Side-chain choices in an antibody against a DUF4406 protein

A protein surface that mixes charged side chains, nonpolar patches and exposed loop backbone poses a matching problem: a binder has to cover the nonpolar parts while finding partners for the polar groups it takes away from water. The site considered here, on a DUF4406 domain-containing protein from Bacteroidota, presented that mixture across its helices and loops. All structures and changes in binding described below were computed, and none was measured.

Target sequence: MKIYISGQITGLKEKEAKIYFDRAEKMLLEKGYNPVNPMRINPPIKNKSWKDYMIDDLRLLFDCEAIYLIDNWQMSKGARIEYYIAKELGMSIIETIE

Starting antibody Fv: VH: QVQLVQSGAEVKKPGASVKVSCKASGYNFNSFSIHWVRQAPGQGLEWMGWIIPAYGETNYAQKVQGRVTMTADTSTSTAYMDLRSLRSDDTAVYYCARPQSEIGLAVWGQGTTVTVSS VL: DIVMTQTPLSLSVTPGQPASISCKSSQSLLDNYGFIRLYWYLQKPGQPPQLLIYEVSNRLSGVPDRFSGSGSGTDFTLKISRVEAEDVGIYYCMQGVDDASTFGQGTKVEIK

Modelled complex:
């Protein structure tokens, strides 16, 4: 199952955000899932706009069967946009992994 | 509703240690970092570091590296800042703070006065 | 560490008059995602700092519109269009782009 990882990046130090995303990726891998980590796949590039990051990340989201929401997701405009798109597409919404 | 409540004032001698607590309420403690910022009397604000309570990951300012340990107890939603080998220039008000949304450090504790004198 | 330099260090303002505070950084505050990590805080007497402006120009909810932030590159400005008694305190700029956040020295604003 291909799972898109969604969470807050803006408003956090990049190092902090990276820890949350990498920890989620590790956990999903250990449970036998196929995580898609947008921070790793679409890393920051100088002079790339937030809108361009969102477009590239949405391309990744559309290729997934589920979305995993990091606990901070509601505080992020980007993550909220991803959530609403996933919901309208009928993707599985995952907030905790057992 | 989101609150950070800190422990009371401390008076210490040079060479001692101090441990300041910061109890969080009104949100999921594991969802955000806790930052520590201090302010010496009559001086500006100095960032000391952060901890991610969920994982115990820390990042310390160079000036206090080696003397500070930041910890968190997720069962009590409490962050701690332990500063060792105290010097008189560690006399300050110590604040804990948390990020909020895209806006950065918007939730602050009330401050803890630490006085280091002989 | 990125050095943040504020001018002036002190202002005495007649109520209802404007105030302007400059903040200069030793290097760009543009992060890897295209955000300018410049923040303004007010510390009222006897209180912890409170965030007023984030990412150069965005006011926090509840911050009066007489406060405005601007700037680019390494030069930033906080303006108060009409200073009121409740605006008294020390204003700090802060950068959040680096691993270690740093604050300006502070600008004390007083009422004449």
């Amino acid at each position: 199952m291909k799972i898109y990882i969604s969470g807050q990046i803006t408003g956090l130090k990049e190092k902090e955000a990276k820890i949350y995303f990498d920890r989620a990726e590790k956990m999903l891998l250990e449970k036998g899932y196929n995580p898609v980590n947008p921070m790793r796949i679409n890393p920051p590039i100088k002079n790339k706009s937030w809108k361009d990051y969102m477009i590239d990340d949405l391309r990744l989201l559309f290729d997934c069967e589920a979305i995993y929401l990091i606990d901070n997701w509601q505080m992020s405009k980007g993550a909220r946009i991803e959530y609403y798109i996933a919901k309208e597409l009928g993707m599985s919404i995952i907030e905790t992994i057992e | 509703q989101v609150q950070l409540v800190q422990s009371g004032a401390e008076v210490k001698k040079p060479g001692a240690s101090v441990k300041v607590s910061c109890k969080a309420s009104g949100y999921n403690f594991n969802s955000f970092s806790i930052h520590w910022v201090r302010q010496a009397p009559g001086q500006g604000l100095e960032w000391m570091g952060w901890i991610i309570p969920a994982y115990g990951e820390t990042n310390y300012a160079q000036k206090v590296q080696g003397r500070v340990t930041m910890t968190a107890d997720t069962s009590t939603s409490t962050a701690y800042m332990d500063l060792r080998s105290l010097r008189s220039d560690d006399t300050a008000v110590y604040y804990c703070a948390r990020p909020q949304s895209e806006i950065g450090l918007a939730v602050w504790g009330q401050g803890t006065t630490v006085t280091v004198s002989s | 560490d990125i050095v943040m330099t504020q001018t002036p260090l002190s202002l005495s303002v007649t109520p209802g008059q404007p105030a302007s505070i400059s903040c200069k950084s030793s290097q760009s505050l543009l992060d890897n995602y295209g955000f300018i990590r410049l923040y303004w805080y007010l510390q009222k007497p006897g209180q912890p700092p409170q965030l007023l402006i984030y990412e150069v120009s965005n006011r926090l909810s509840g911050v009066p519109d007489r406060f405005s932030g601007s700037g680019s590159g390494t030069d930033f400005t906080l303006k108060i269009s009409r200073v009121e008694a409740e605006d008294v305190g020390i204003y700090y700029c802060m950068q959040g782009v680096d691993d270690a956040s740093t604050f300006g020295q502070g600008t004390k604003v007083e009422i004449k």

HC and LC mark the antibody's heavy and light chains, each numbered sequentially. In the starting model, HC CDR-H2 lay against the target helix bearing E16, I19, Y20 and R23, while CDR-H3 reached the target loops around Q8 and M75. The LC met the target around K13, P44 and Y53. Each candidate was made from the best design so far, the incumbent, and compared with it.

HC S33V, in CDR-H1, was predicted to be harmful. Serine had hydrogen-bonded to target E16 through both its side chain and its backbone. Valine kept a backbone bond to target Y20 but only rested against E16, and HC F32 lost contact with target N72. The likely cost was placing a nonpolar group beside a carboxylate that had been paired with a hydroxyl.

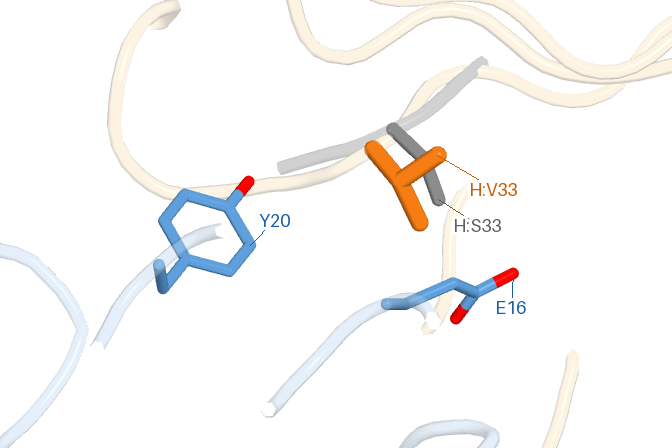
HC S33V is shown with target E16 and Y20, with the old side chain in gray, the new one in orange and target residues in blue. Throughout, dashed lines are the polar contacts of just the one model drawn; the description keeps to bonds found in a majority of the models.

In CDR-H3, HC S101I gave a poorer predicted binder. Serine had touched target M75 and hydrogen-bonded to its backbone, while its own backbone bonded to target Q8. Isoleucine retained only the packing against M75, and HC F32 again left target N72. A bulky, branched side chain may have kept the loop from approaching closely enough for hydrogen bonding.

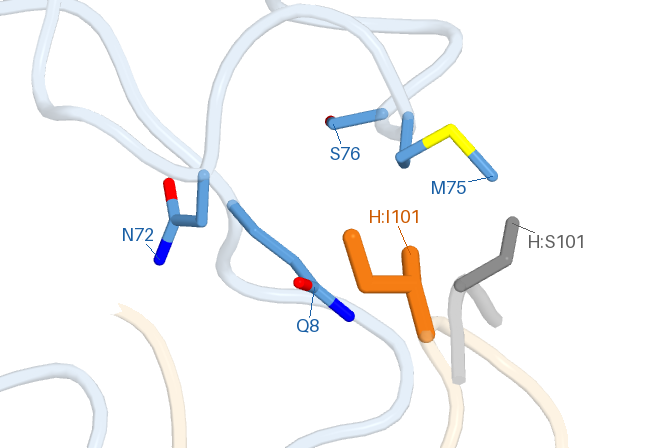
HC S101I is shown with target Q8, N72, M75 and S76.

HC S101G, at the same position, was predicted to stabilize the complex, and this candidate became the incumbent. Glycine gave up the contacts with target M75 but preserved the backbone bond to target Q8. Elsewhere, HC F32 lost target N72 and HC S33 lost its backbone bond to target E16, so the contacts alone did not explain the gain. With glycine ahead of serine and serine ahead of isoleucine, a reasonable inference was that this position favored small size or backbone freedom.

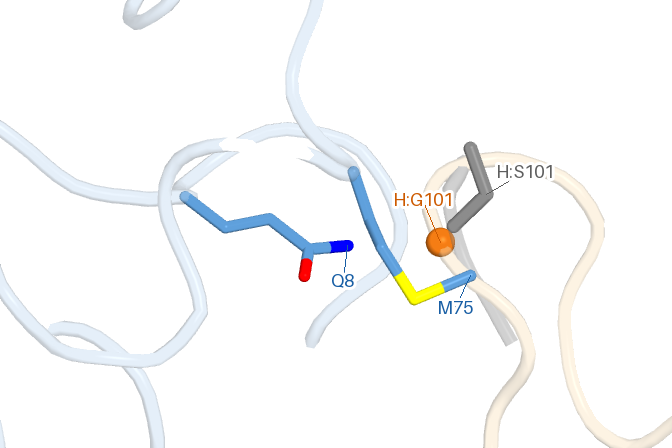
HC S101G is shown beside target Q8 and M75.

The CDR-H2 mutation HC W50R was predicted to destabilize the complex. Tryptophan had covered target K15, E16 and I19, whereas arginine only grazed I19. CDR-H1 gained contacts with target D71 and N72, but the backbone bonds from HC S33 to target Y20 and HC G101 to target Q8 disappeared, as did the packing of HC E102 against target T10. A flexible, charged chain probably could not replace the broad ring as a support against the helix.

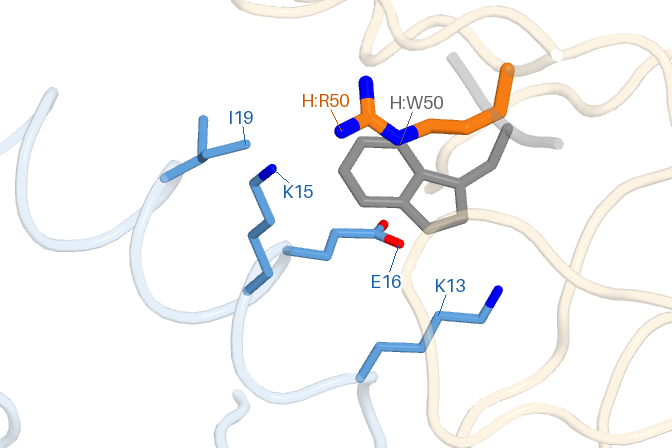
HC W50R is shown with target K13, K15, E16 and I19.

Together, HC N28R and HC E102D were predicted to be harmless but no real help, and the incumbent stayed. In CDR-H1, arginine turned a marginal contact with target D71 into a salt bridge. In CDR-H3, glutamate had lain against target T10 and bonded to the backbone of target K77; aspartate instead hydrogen-bonded to T10 and made a backbone-to-backbone bond with target M75. LC Y33 also gained a backbone bond to target W50. New polar contacts must repay the cost of shedding water, which may be why these brought no net gain.

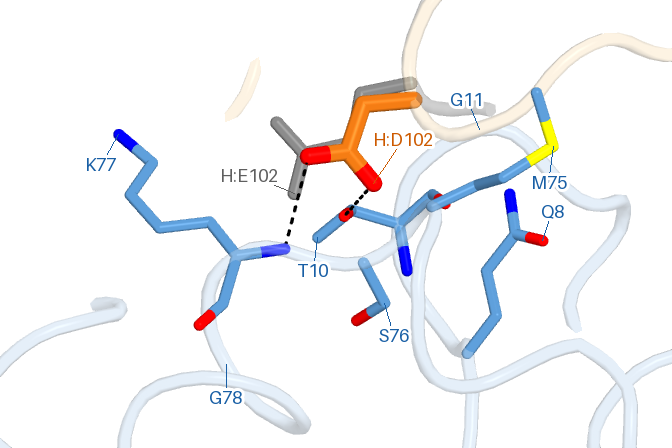
HC E102D is shown with target residues including T10, M75 and K77.

Pairing HC Y55L with HC E57H produced a far poorer predicted binder. In CDR-H2, tyrosine had packed against target Y20 and R23, while glutamate had touched target I19 and formed a salt bridge with R23. The candidate could not be placed reliably on the target, so its contacts were unknown. Removing both an aromatic face and a negative charge from around R23 was a plausible cause, though neither mutation could be blamed separately.

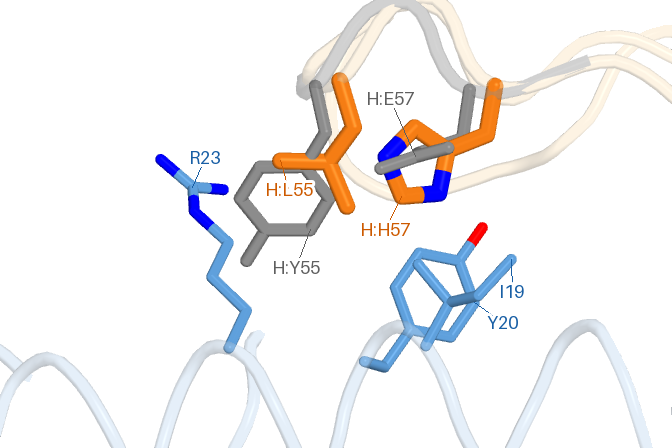
HC Y55L and HC E57H are shown with target I19, Y20 and R23.

HC S31V left predicted binding about the same and was not kept. This CDR-H1 serine had only brushed target Y20, D71 and N72, and valine settled against D71 and N72. LC R37 gained a bond to the backbone of target G11, while HC S33 lost its backbone bond to target Y20. The gains and the loss may have cancelled.

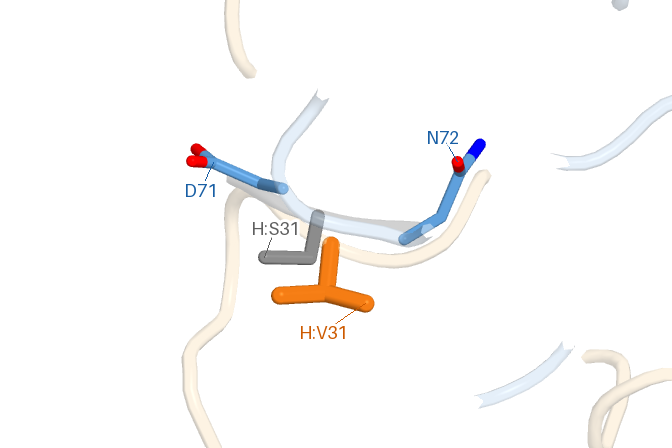
HC S31V is shown beside target D71 and N72.

On its own, HC E102D was predicted to be neutral, leaving the incumbent in place. The shorter aspartate gave up glutamate's packing against target T10 and its bond to the target K77 backbone, and merely skirted the nearby residues. The hydrogen bonds seen when it accompanied HC N28R did not recur. Either acid seemed acceptable here, suggesting that glutamate's particular contacts were dispensable.

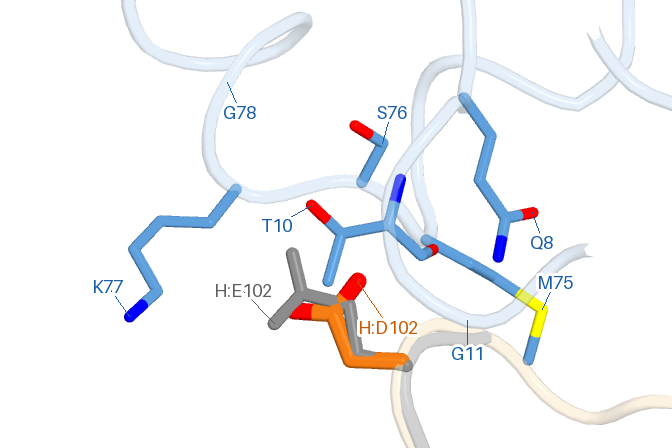
HC E102D is shown among target Q8, T10, G11 and M75 through G78.

A candidate combining HC I52M and LC S101G was predicted to destabilize the complex severely. The CDR-H2 isoleucine had nestled against target E16, I19 and Y20, and the CDR-L3 serine had hydrogen-bonded to target K13. No trustworthy bound arrangement emerged. Methionine is more flexible than isoleucine and glycine has no hydroxyl, so either change, or both, could have been responsible.

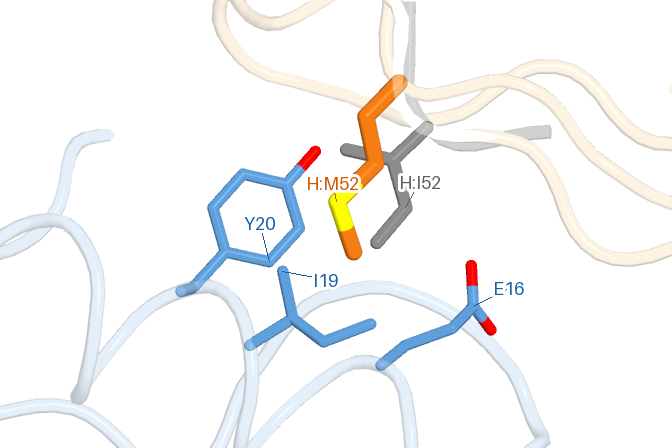
HC I52M is shown with target E16, I19 and Y20.

HC S31A was predicted to be helpful and joined HC S101G in the incumbent. Where serine had made only glancing contacts, alanine packed against target D71. LC R37 gained a bond to the target G11 backbone, although HC W50 lost contact with target K15. Valine had produced the same LC R37 bond without a net benefit, so that bond was not a sufficient explanation. Perhaps a methyl group filled the space without disturbing neighboring HC S33, as valine had appeared to do.

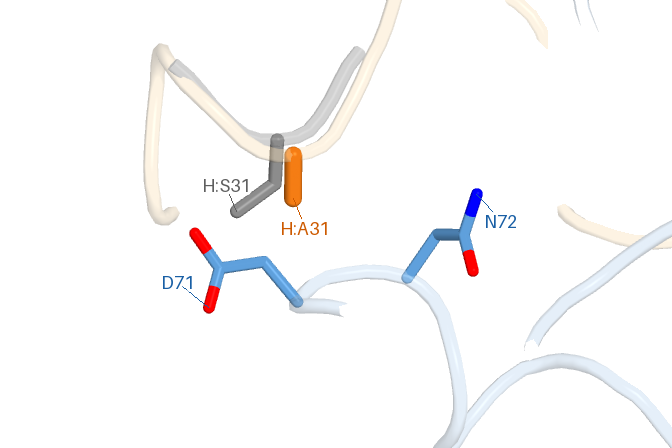
HC S31A is shown beside target D71 and N72.

With LC Y33W, in CDR-L1, the antibody became a poorer predicted binder. Tyrosine had packed against target I9, P44 and Y53, and tryptophan kept these contacts while adding target T10. The contacts therefore did not account for the result. The larger ring may have fitted less comfortably, a reminder that touching more residues need not improve a complex.

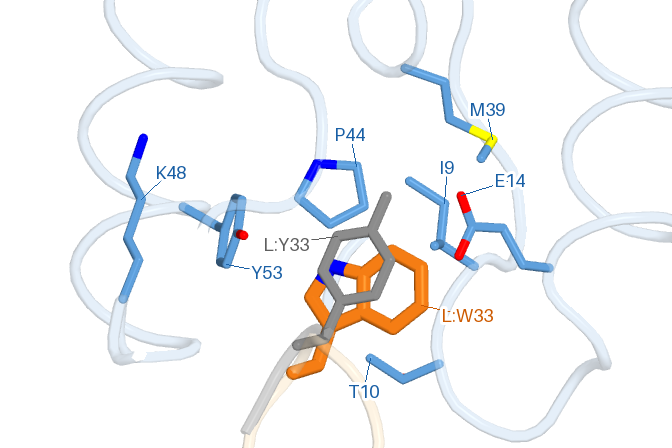
LC Y33W is shown with target residues including I9, T10, P44 and Y53.

HC E102W and LC E55H, made together, were predicted to be very harmful. Tryptophan lost glutamate's hold on target T10 and the K77 backbone, making only faint contact near target Q8, T10 and G11. The backbone bonds from HC S33 to target Y20 and HC G101 to target Q8 vanished, along with the contact between HC Q100 and target M75. LC position 55, in CDR-L2, had no consistent target contact before or after. Crowding of CDR-H3 was one plausible reading, but an indirect effect of the histidine could not be excluded.

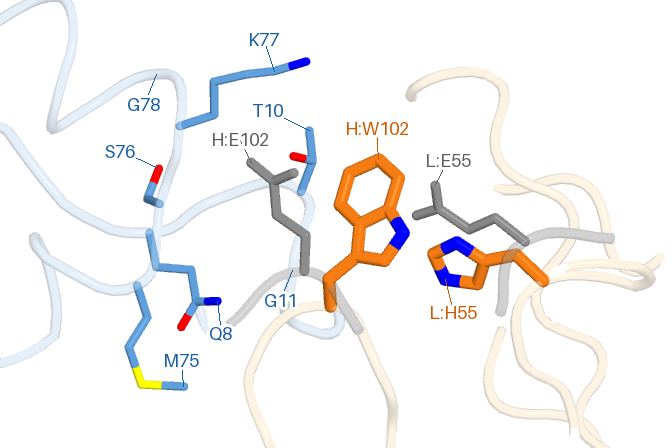
The HC E102W and LC E55H candidate is shown near target residues including Q8, T10, G11 and K77.

Combining HC Q100L with LC D99E gave a better predicted binder, and both mutations were carried forward. In CDR-H3, leucine lay against target M75 as glutamine had, offering methionine a nonpolar neighbor. In CDR-L3, aspartate had scarcely reached target K13 and K15, whereas the longer glutamate packed against K15 and hydrogen-bonded to its backbone. HC W50 regained target K15, HC E102 met target Q8, and the LC G96 backbone bonded to target K13. Both mutations made chemical sense, but their contributions were not separated.

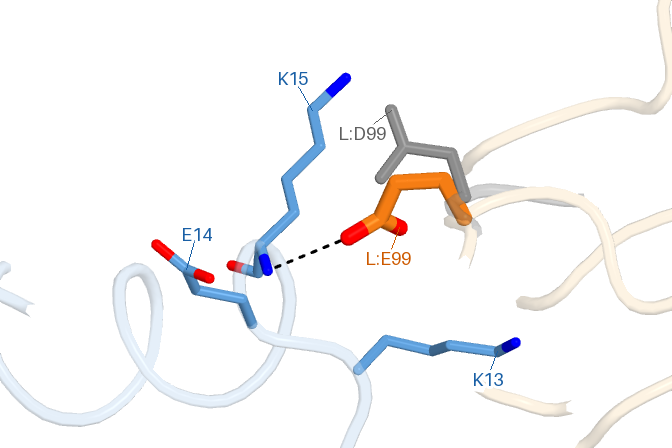
LC D99E is shown with target K13, E14 and K15.

Strong destabilization was predicted for HC E57Y with LC S101W. Glutamate had supplied the salt bridge to target R23 and packing against target I19, and serine the hydrogen bond to target K13. The modelled complex was too uncertain to show where the new rings went. Lost polar pairing or added bulk could have been at fault, at either position.

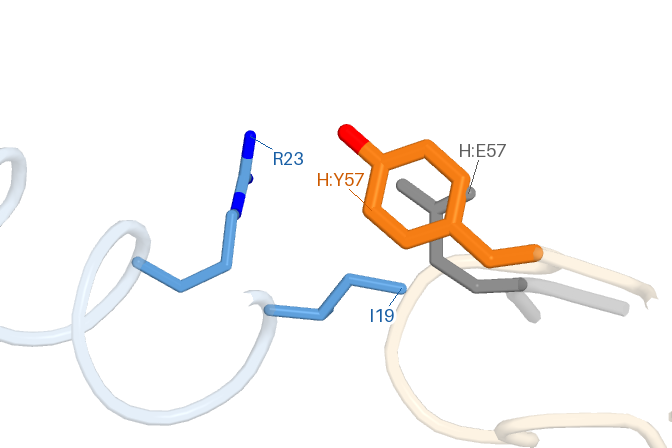
HC E57Y is shown beside target I19 and R23.

HC F32R with HC H35Y, both in CDR-H1, yielded a much poorer predicted binder. Phenylalanine had packed against target N72 and M75; arginine kept N72 and formed a salt bridge with target D71, but left M75. Tyrosine touched target K13 just as histidine had. HC S33 lost its backbone bond to target E16, and HC E102 lost contact with target Q8. The salt bridge apparently could not offset the lost aromatic packing, the larger ring at HC position 35, or both.

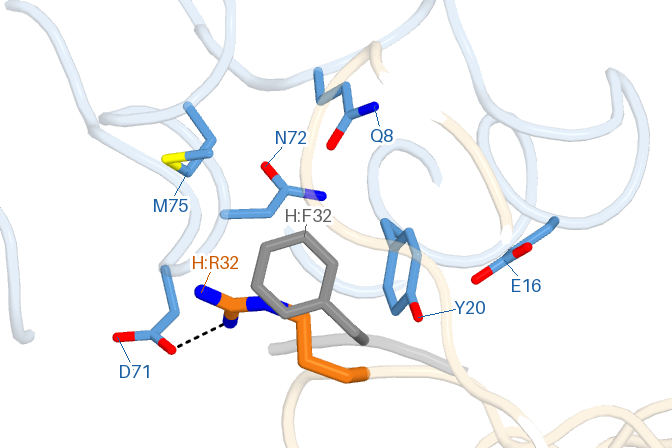
HC F32R is shown with target residues including E16, D71, N72 and M75.

The best design overall carried HC S31A, HC Q100L, HC S101G and LC D99E, and was a far better predicted binder than the start.

Final sequence: VH: QVQLVQSGAEVKKPGASVKVSCKASGYNFNAFSIHWVRQAPGQGLEWMGWIIPAYGETNYAQKVQGRVTMTADTSTSTAYMDLRSLRSDDTAVYYCARPLGEIGLAVWGQGTTVTVSS VL: DIVMTQTPLSLSVTPGQPASISCKSSQSLLDNYGFIRLYWYLQKPGQPPQLLIYEVSNRLSGVPDRFSGSGSGTDFTLKISRVEAEDVGIYYCMQGVDEASTFGQGTKVEIK

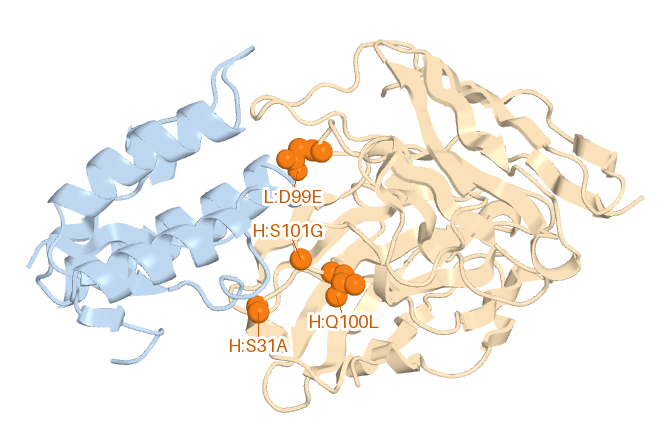
The whole final complex is shown with the target in pale blue, the antibody in pale orange and the side chains that differ from the start as orange spheres.

Against this target, the predictions favored broad nonpolar packing combined with well-placed polar partners. Along the target helix, that meant aromatic HC W50 and Y55 and branched HC I52, with a hydroxyl at HC 33 for target E16 and an acid at HC 57 for target R23. Near target D71 and M75, they favored alanine at HC 31, phenylalanine at HC 32, leucine at HC 100, glycine at HC 101 and either acid at HC 102. On the LC, they favored Y33 against target I9, P44 and Y53, with E99 reaching target K15 and S101 bonding to target K13.

The evidence was most direct for HC 31, 33, 50, 101 and 102 and LC 33, which were changed singly; the other preferences rested on paired mutations. The predictions argued against adding bulk at HC 101, enlarging the ring at LC 33, removing the polar partners of target E16, K13 and R23, or trading aromatic packing for arginine, even where a new salt bridge formed.